A phenylalanine, next in sequence to a tryptophan, lay among the hydrophobic and charged side chains of a largely helical site on the target, a serine-tRNA synthetase type 1 N-terminal domain-containing protein from Nitrospirota. The binder was a nanobody, numbered sequentially along its chain. All structures and binding outcomes were computed, not measured.

Target: MWKRIKNNFDSGIGRIKWFSSILSERMKIEFSVIKLVSDRDKKEKERAEKLRLIGERVFELKEQQDKNVLKDKVIAGSISEIEKLNAEIEDINKKVSEVSKVEG

Starting nanobody: QVQLVESGGGLVQAGGSLRLSCAASGSISSINIMGWYRQAPGKQRELVAAILRTGTGNYADSVKGRFTISRDNAKNTVYLQMNSLKPGDTAVYYCNLVQAGGGDVQFYWGQGTQVTVSS

Structure prediction before any mutation:
């Protein structure tokens, strides 16, 4: 049984720190890419949820005349959050590209 | 969602050789780290070797020069060639895979394969 490993394994942050601590410097770089891709995937899921909310809200508003759906608070807020997520995702993509160039 | 299956363990005399295999199946990311760990009775699990998809490997000091880690990316299989085996190498050997998935860092472990080195 892996007593030190088990303790680190009980925490998501602990598992990541423990695993990073046993890697060579070159392997730490690859692990950093795994962490970046994981974060990007999470942000892409958040973005998809915001798009889903926009669609749901548009459907709720479909019978209203005289409305501008882009002025709806839920839709406008979701668009703003999507723009932030897009920028964050692009920044992560740039970081992944920069790390890959160094290693490859 | 990833399954790891080890094979190749067994009983061998000191000085002998064994080759362990671990096949990964399921939703495997193109960016991952695979490796081998071992645990002897009453001891903590320790890293034996880890390998990148590029073939770059890292080894525990206790096995350098005797063990070689390799992988076949097309088969998602990692290997451990163990030469000049010593009784101190006796342990359960576990395959490991680390990857991104589902918005998280995923850690997968095999069930382990017994390696016993007799004097």
């Amino acid at each position: 049984m892996w007593k030190r490993i088990k303790n680190n394994f009980d925490s998501g942050i602990g598992r990541i720190k423990w695993f990073s601590s046993i890697l060579s410097e070159r392997m730490k770089i690859e692990f950093s890419v795994i962490k970046l891709v994981s974060d990007r995937d999470k942000k892409e899921k958040e973005r998809a949820e915001k798009l889903r909310l926009i669609g749901e809200r548009v459907f709720e508003l479909k019978e209203q005349q005289d409305k501008n759906v882009l002025k709806d608070k839920v839709i406008a807020g979701s668009i703003s959050e999507i723009e932030k997520l897009n920028a964050e995702i692009e920044d992560i993509n740039k970081k992944v590209s920069e790390v890959s160039k160094v290693e490859g | 969602q990833v399954q790891l299956v080890e094979s190749g363990g067994g009983l061998v005399q000191a000085g002998g050789s064994l080759r362990l295999s671990c096949a990964a199946s399921g939703s495997i990311s193109s960016i991952n780290i695979m490796g081998w760990y071992r645990q002897a009775p009453g001891k903590q699990r320790e890293l034996v070797a880890a390998i990148l998809r590029t073939g770059t490997g890292n080894y525990a000091d206790s096995v350098k020069g005797r063990f070689t880690i390799s992988r076949d990316n097309a088969k998602n299989t990692v290997y451990l060639q163990m030469n000049s085996l010593k009784p101190g190498d006796t342990a359960v050997y576990y395959c490991n895979l680390v990857q991104a998935g589902g918005g998280d860092v995923q850690f997968y472990w095999g069930q382990g394969t017994q390696v016993t080195v007799s004097s």

Initially, the binder's CDR1 touched the target from Glu30 to Ile34, CDR2 lay near Met27, and CDR3 reached from Arg15 and Phe19 to Ser38 and Lys45. Each variant was compared with the parent sequence, meaning the best design up to that point.

Set against the parent sequence, N96H/G103L/V105M was predicted to bind far more weakly. No reliable complex was obtained. In CDR3, Gly103 and Val105 had made backbone hydrogen bonds to target Ser38, and Val105 had nestled against target Ile16, Phe31, Ile34 and Lys35. Larger side chains may not have fitted there.

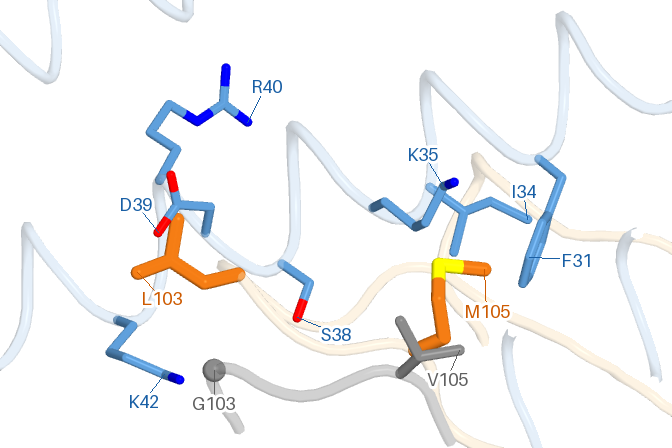
V105M and G103L overlaid on the parent pose near target Phe31, Ile34 and Ser38, with old side chains gray, new ones orange and target residues blue. Here and below, any dashes link polar atoms that lie close in one sampled model; the text follows the consensus of the predictions, so the two can differ.

With I33M, the binder was expected to outbind its parent. In CDR1, the methionine kept target Glu30 and Phe31, released Ile34 and added Phe19, Leu23 and Met27, plausibly because an unbranched chain reaches farther. Binder Arg53 also gained a backbone hydrogen bond to target Glu30. I33M was carried forward.

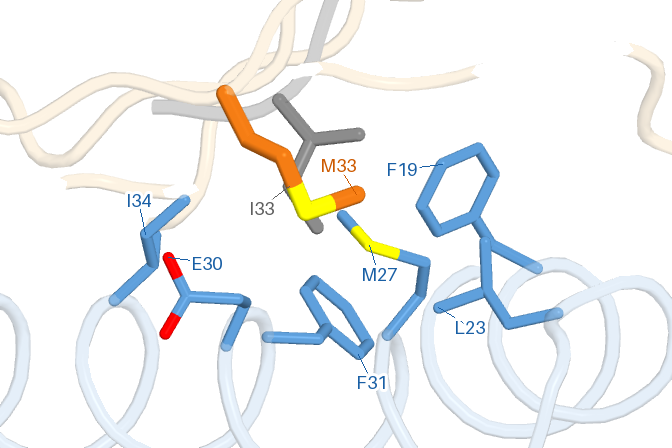
I33M with target Phe19, Leu23, Met27 and Phe31.

N96L/G102S/F107M made modelled binding much weaker. The complex could not be placed with confidence. These CDR3 changes removed an aromatic ring from target Arg15, Ile16, Phe19 and Phe31, altered Asn96 beside target Phe19, and replaced a flexible glycine near target Lys45.

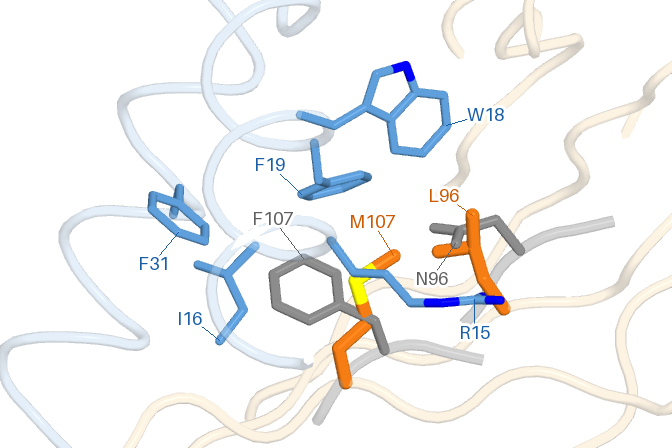
F107M and N96L with target Ile16, Phe19 and Phe31.

M33L/L52I/A100P was unfavorable for predicted binding. Leu33 retained only target Phe19 and Leu23, Ile52 in CDR2 lost target Arg26, and binder Arg53 lost its salt bridge to target Glu30. Pro100 added target Ile34, evidently without compensating.

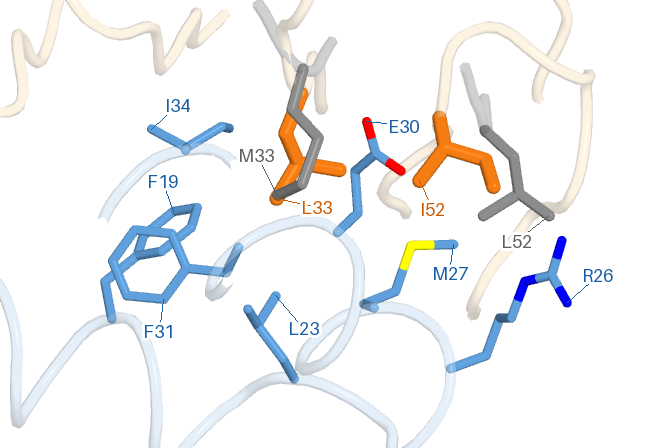
M33L and L52I with target Leu23, Arg26, Met27 and Glu30.

Computed binding of N32A/L52I/R53I was severely impaired. No dependable pose emerged. Arg53 in CDR2 had formed salt bridges with target Glu30 and Glu103, which isoleucine cannot do, although the two accompanying changes may also have contributed.

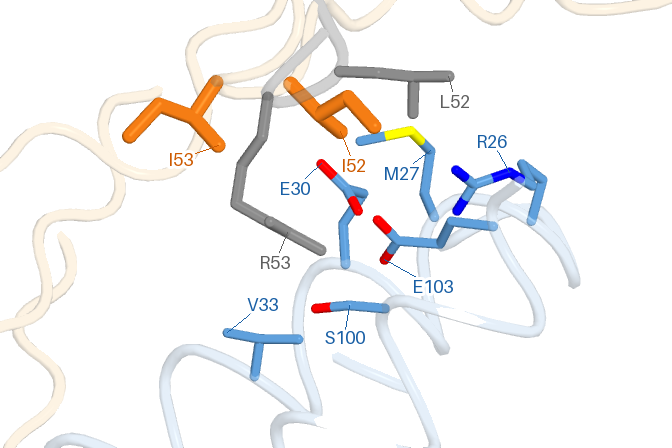
R53I and L52I overlaid on the parent pose near target Glu30 and Glu103.

R53I/A100V/G103T greatly weakened the predicted interaction. The pose was again uncertain. Besides removing the same positive charge, it put branched side chains into CDR3, where small residues had lain beside target Ser38.

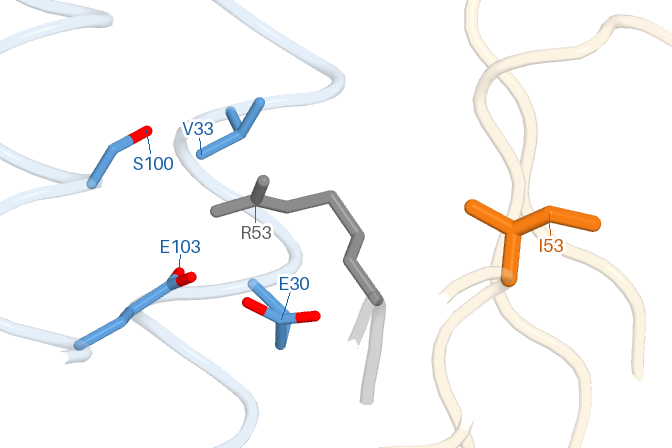
R53I overlaid on the parent pose near target Glu30, Val33 and Glu103.

In the modelled comparison, L52K/V98L/A100P proved inferior to the parent sequence. Lys52 formed a salt bridge with target Glu103 but left Arg26 and Met27. Leu98 lost target Ile34, which Pro100 picked up, and Met33 lost both target phenylalanines. The new polar contacts apparently did not repay the lost packing.

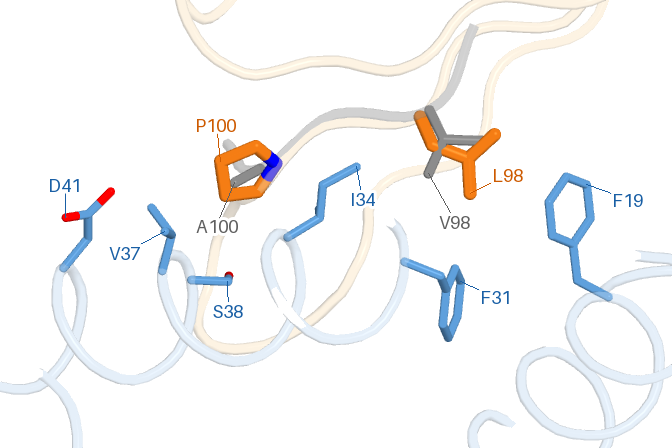
A100P and V98L with target Phe19, Phe31, Ile34 and Val37.

A binder carrying T54D/N58E/F107I was predicted to outperform its parent. In CDR2, Glu58 kept the hydrogen bond to target Ser24 and the contacts with Arg26 and Met27, while Asp54 came within grazing distance of Arg26. Both acids may have complemented that arginine. Ile107 held target Ile16 and Phe19 but released Arg15 and Phe31, and Met33 also lost contacts, so packing alone did not explain the gain. All three changes were retained.

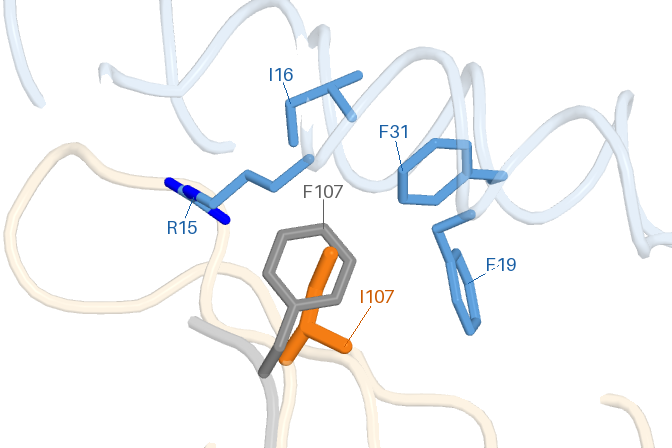
F107I with target Arg15, Ile16, Phe19 and Phe31.

R53W/E58G/D104S left the binder with a far weaker predicted hold. Its placement was unresolved. Glycine removed the side chain that had lain against target Arg26 and Met27, and tryptophan replaced Arg53, which by then only brushed target Glu30 and Val33.

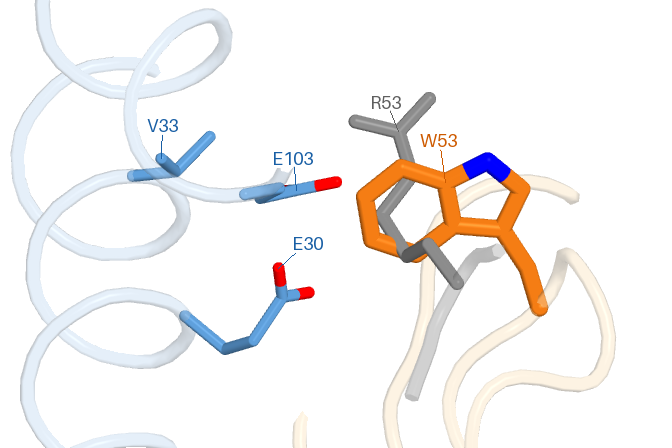
R53W overlaid on the parent pose near target Glu30 and Val33.

N32M/R53A/N96W was strongly unfavorable for computed binding. It yielded no trustworthy complex. Asn32 and Arg53 had touched the target only lightly, whereas Asn96 had rested on target Phe19, where tryptophan may have been too large.

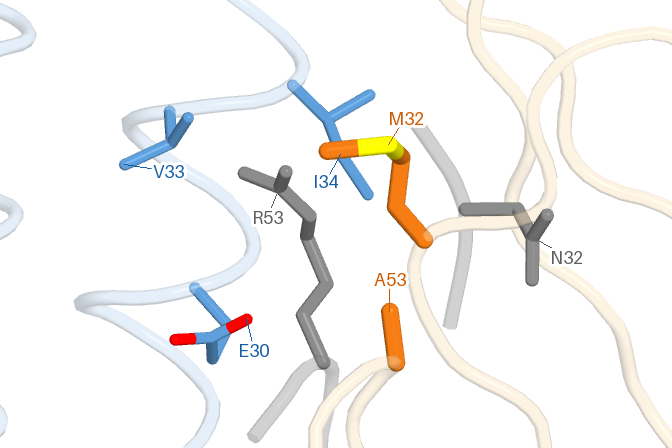
R53A and N32M overlaid on the parent pose near target Glu30 and Ile34.

Predicted binding of N96D was essentially unchanged. Aspartate, close to asparagine in size and shape, still met target Phe19. Backbone hydrogen bonds to target Ser38 were gained and some nonpolar contacts were lost. The parent sequence was kept.

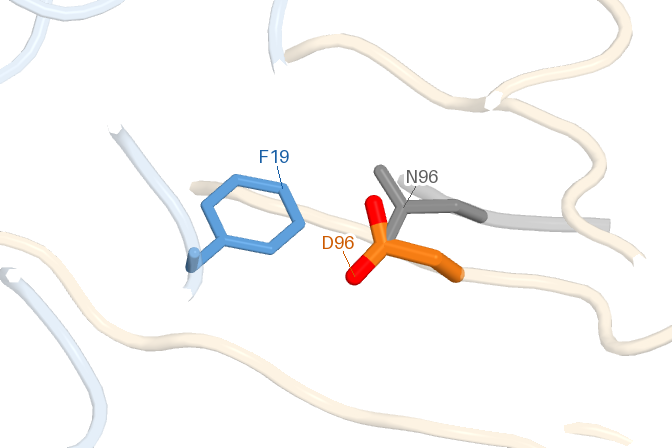
N96D with target Phe19.

I31V/D54H/V98D sharply weakened the modelled interaction. No pose was well supported. Val98 had sat against target Phe19, Phe31 and Ile34, a surface probably ill suited to a carboxylate. The variant also shortened the CDR1 side chain on target Ile34 and Val37 and removed an acid near target Arg26.

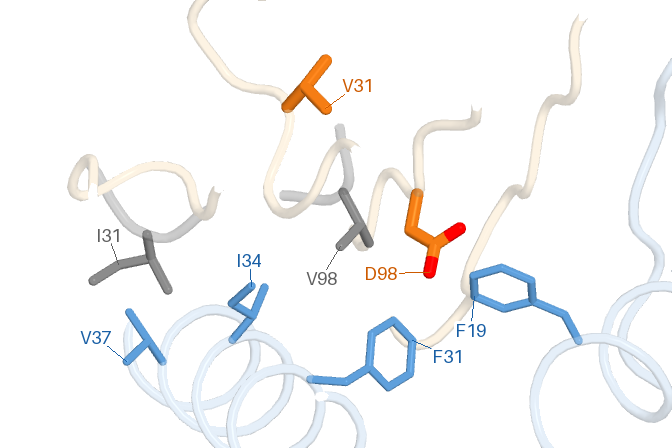
V98D and I31V overlaid on the parent pose near target Phe19, Phe31 and Val37.

Against the parent sequence, I31Y/G101F/D104H showed superior predicted binding. Tyr31 covered target Val33 and Val37, where isoleucine had met Ile34 and Val37. His104 preserved the backbone hydrogen bond to target Ser38, Gly103 regained its own, and Phe101 made no persistent contact. The changes could not be credited separately, and all were carried forward.

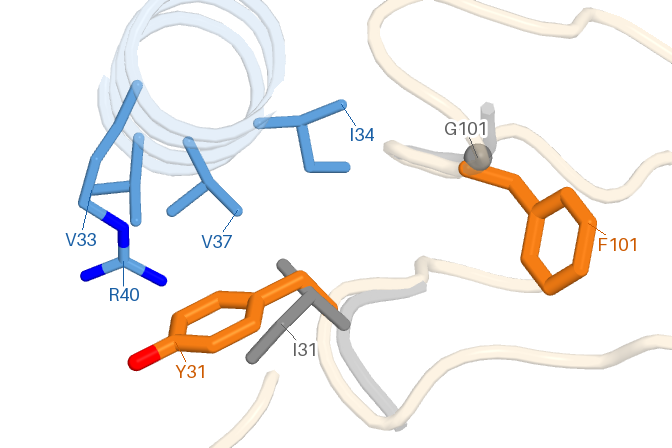
I31Y and G101F with target Val33, Ile34 and Val37.

With A50L/N96F/G103A, the binder was expected to fall far short of its parent. The pose shifted. Leu50 in CDR2 and Phe96 kept target Met27 and Phe19, respectively, but Ala103 touched target Asp39 instead of bonding to Ser38. Added bulk may have displaced the binder.

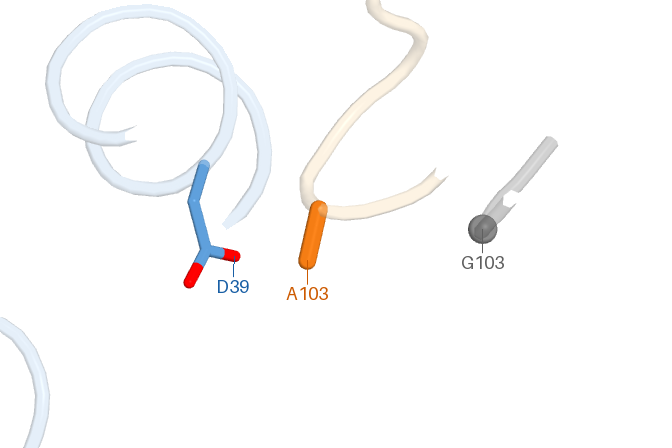
G103A near target Asp39, with the parent binder overlaid on the new pose.

A50H/G102S/I107V loosened the predicted grip considerably. Ser102 lost the glycine's backbone hydrogen bond to target Lys45. Val107 merely grazed target Phe9 and Phe19, whereas in this parent Ile107 had packed against Arg15, Ile16 and Phe19. His50 stayed on target Met27, but Met33 left it.

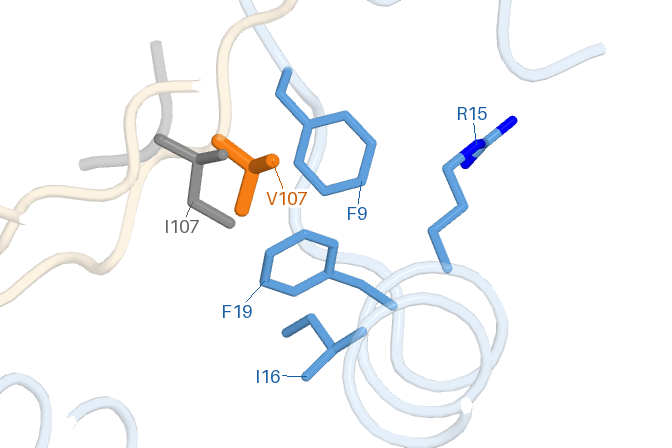
I107V with target Phe9, Arg15, Ile16 and Phe19.

Y31W/M33K/G103M was highly unfavorable for modelled binding. No convincing complex formed. The variant enlarged the ring over target Val33 and Val37, introduced a charge beside target Met27 and Glu30, and replaced the glycine bonded to target Ser38. The contribution of each remained unknown.

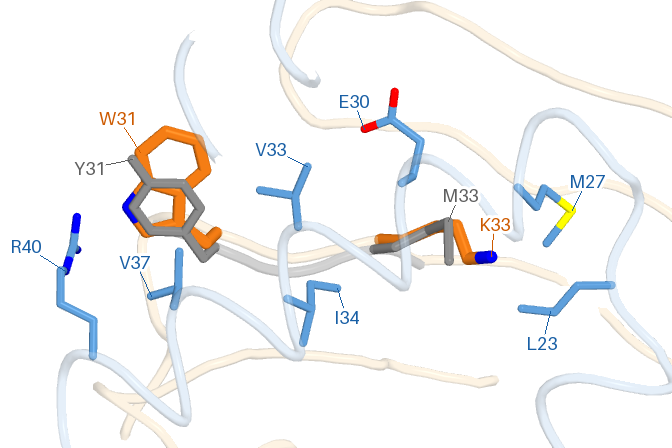
Y31W and M33K overlaid on the parent pose near target Met27, Glu30 and Val37.

Predicted binding of E58D/V98I/I107L was impaired. The shorter Asp58 still bonded to target Ser24 but no longer reached Met27. Ile98 and Leu107 kept their predecessors' partners, while framework Trp109 lost target Ile22, suggesting a subtly poorer fit.

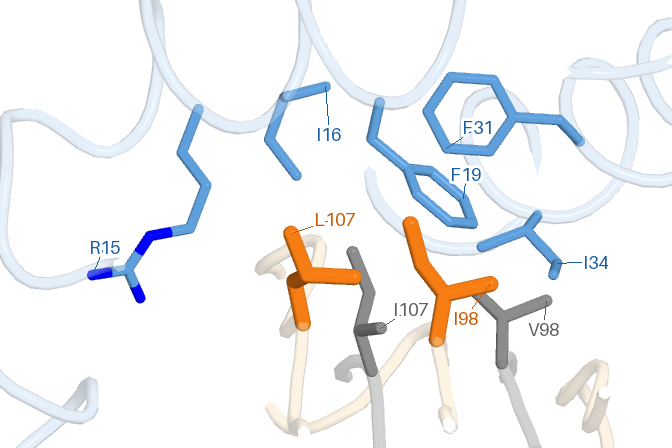
I107L and V98I with target Ile16, Phe19 and Phe31.

A50K/V98I/I107V substantially weakened the computed interaction. Val107 retained only target Phe19, although Ile98 added target Ile34. Lys50 remained on target Met27, but Met33 lost that contact and Glu58 lost its bond to target Ser24, consistent with crowding around position 50.

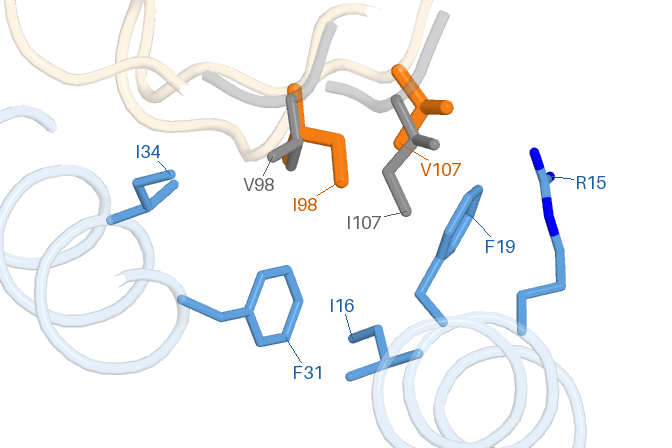
V98I and I107V with target Phe19, Phe31 and Ile34.

Relative to the parent sequence, M33F/V98R/I107L was far inferior in predicted binding. Phe33 added target Phe31, but Arg98 exchanged target Phe19 for Ile34 and Leu107 lost steady contact altogether. Gly103 and His104 no longer bonded to target Ser38. A long, charged residue on this nonpolar surface may have unseated CDR3.

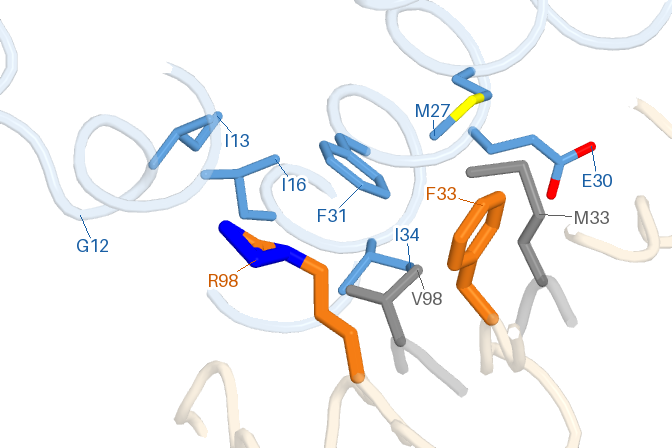
M33F and V98R with target Met27, Glu30, Phe31 and Ile34.

The best design was I31Y/I33M/T54D/N58E/G101F/D104H/F107I. It had a confidently modelled interface and was predicted to bind far better than the starting nanobody.

Final sequence: QVQLVESGGGLVQAGGSLRLSCAASGSISSYNMMGWYRQAPGKQRELVAAILRDGTGEYADSVKGRFTISRDNAKNTVYLQMNSLKPGDTAVYYCNLVQAFGGHVQIYWGQGTQVTVSS

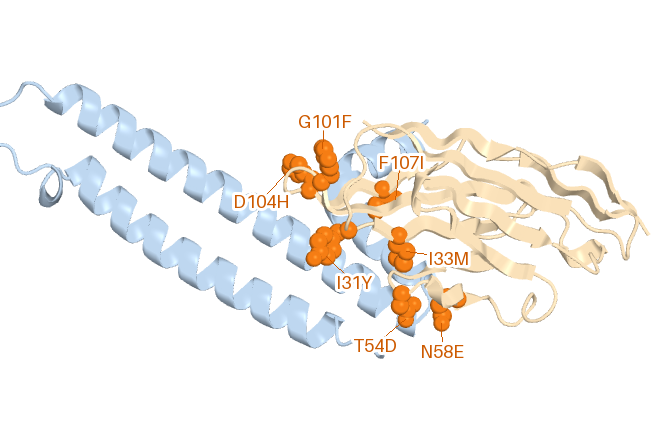
The final complex, with the target pale blue, the binder pale orange and side chains that differ from the start as orange spheres.

The predictions favored moderately sized nonpolar residues in CDR3, with Val98, Val105 and Ile107 covering target Ile16, Phe19 and Phe31, and framework Tyr37 and Trp109 meeting target Ile22. Small residues were preferred at Ala100, Gly102 and Gly103, in a loop whose backbone bonded to target Ser38 and Lys45. Around target Met27 and Glu30, the preferred set was a flexible Met33, a small Ala50, Leu52, Arg53 and a Glu58 long enough to span target Ser24 and Met27. Tyr31 suited target Val33 and Val37.

The predictions disfavored variants that replaced Arg53, Gly102 or Gly103, enlarged Ala50 or Asn96, put charge or extra bulk at position 98, or shortened Ile107 to valine. Only I33M and N96D were tested alone, so the other preferences were inferred from combinations.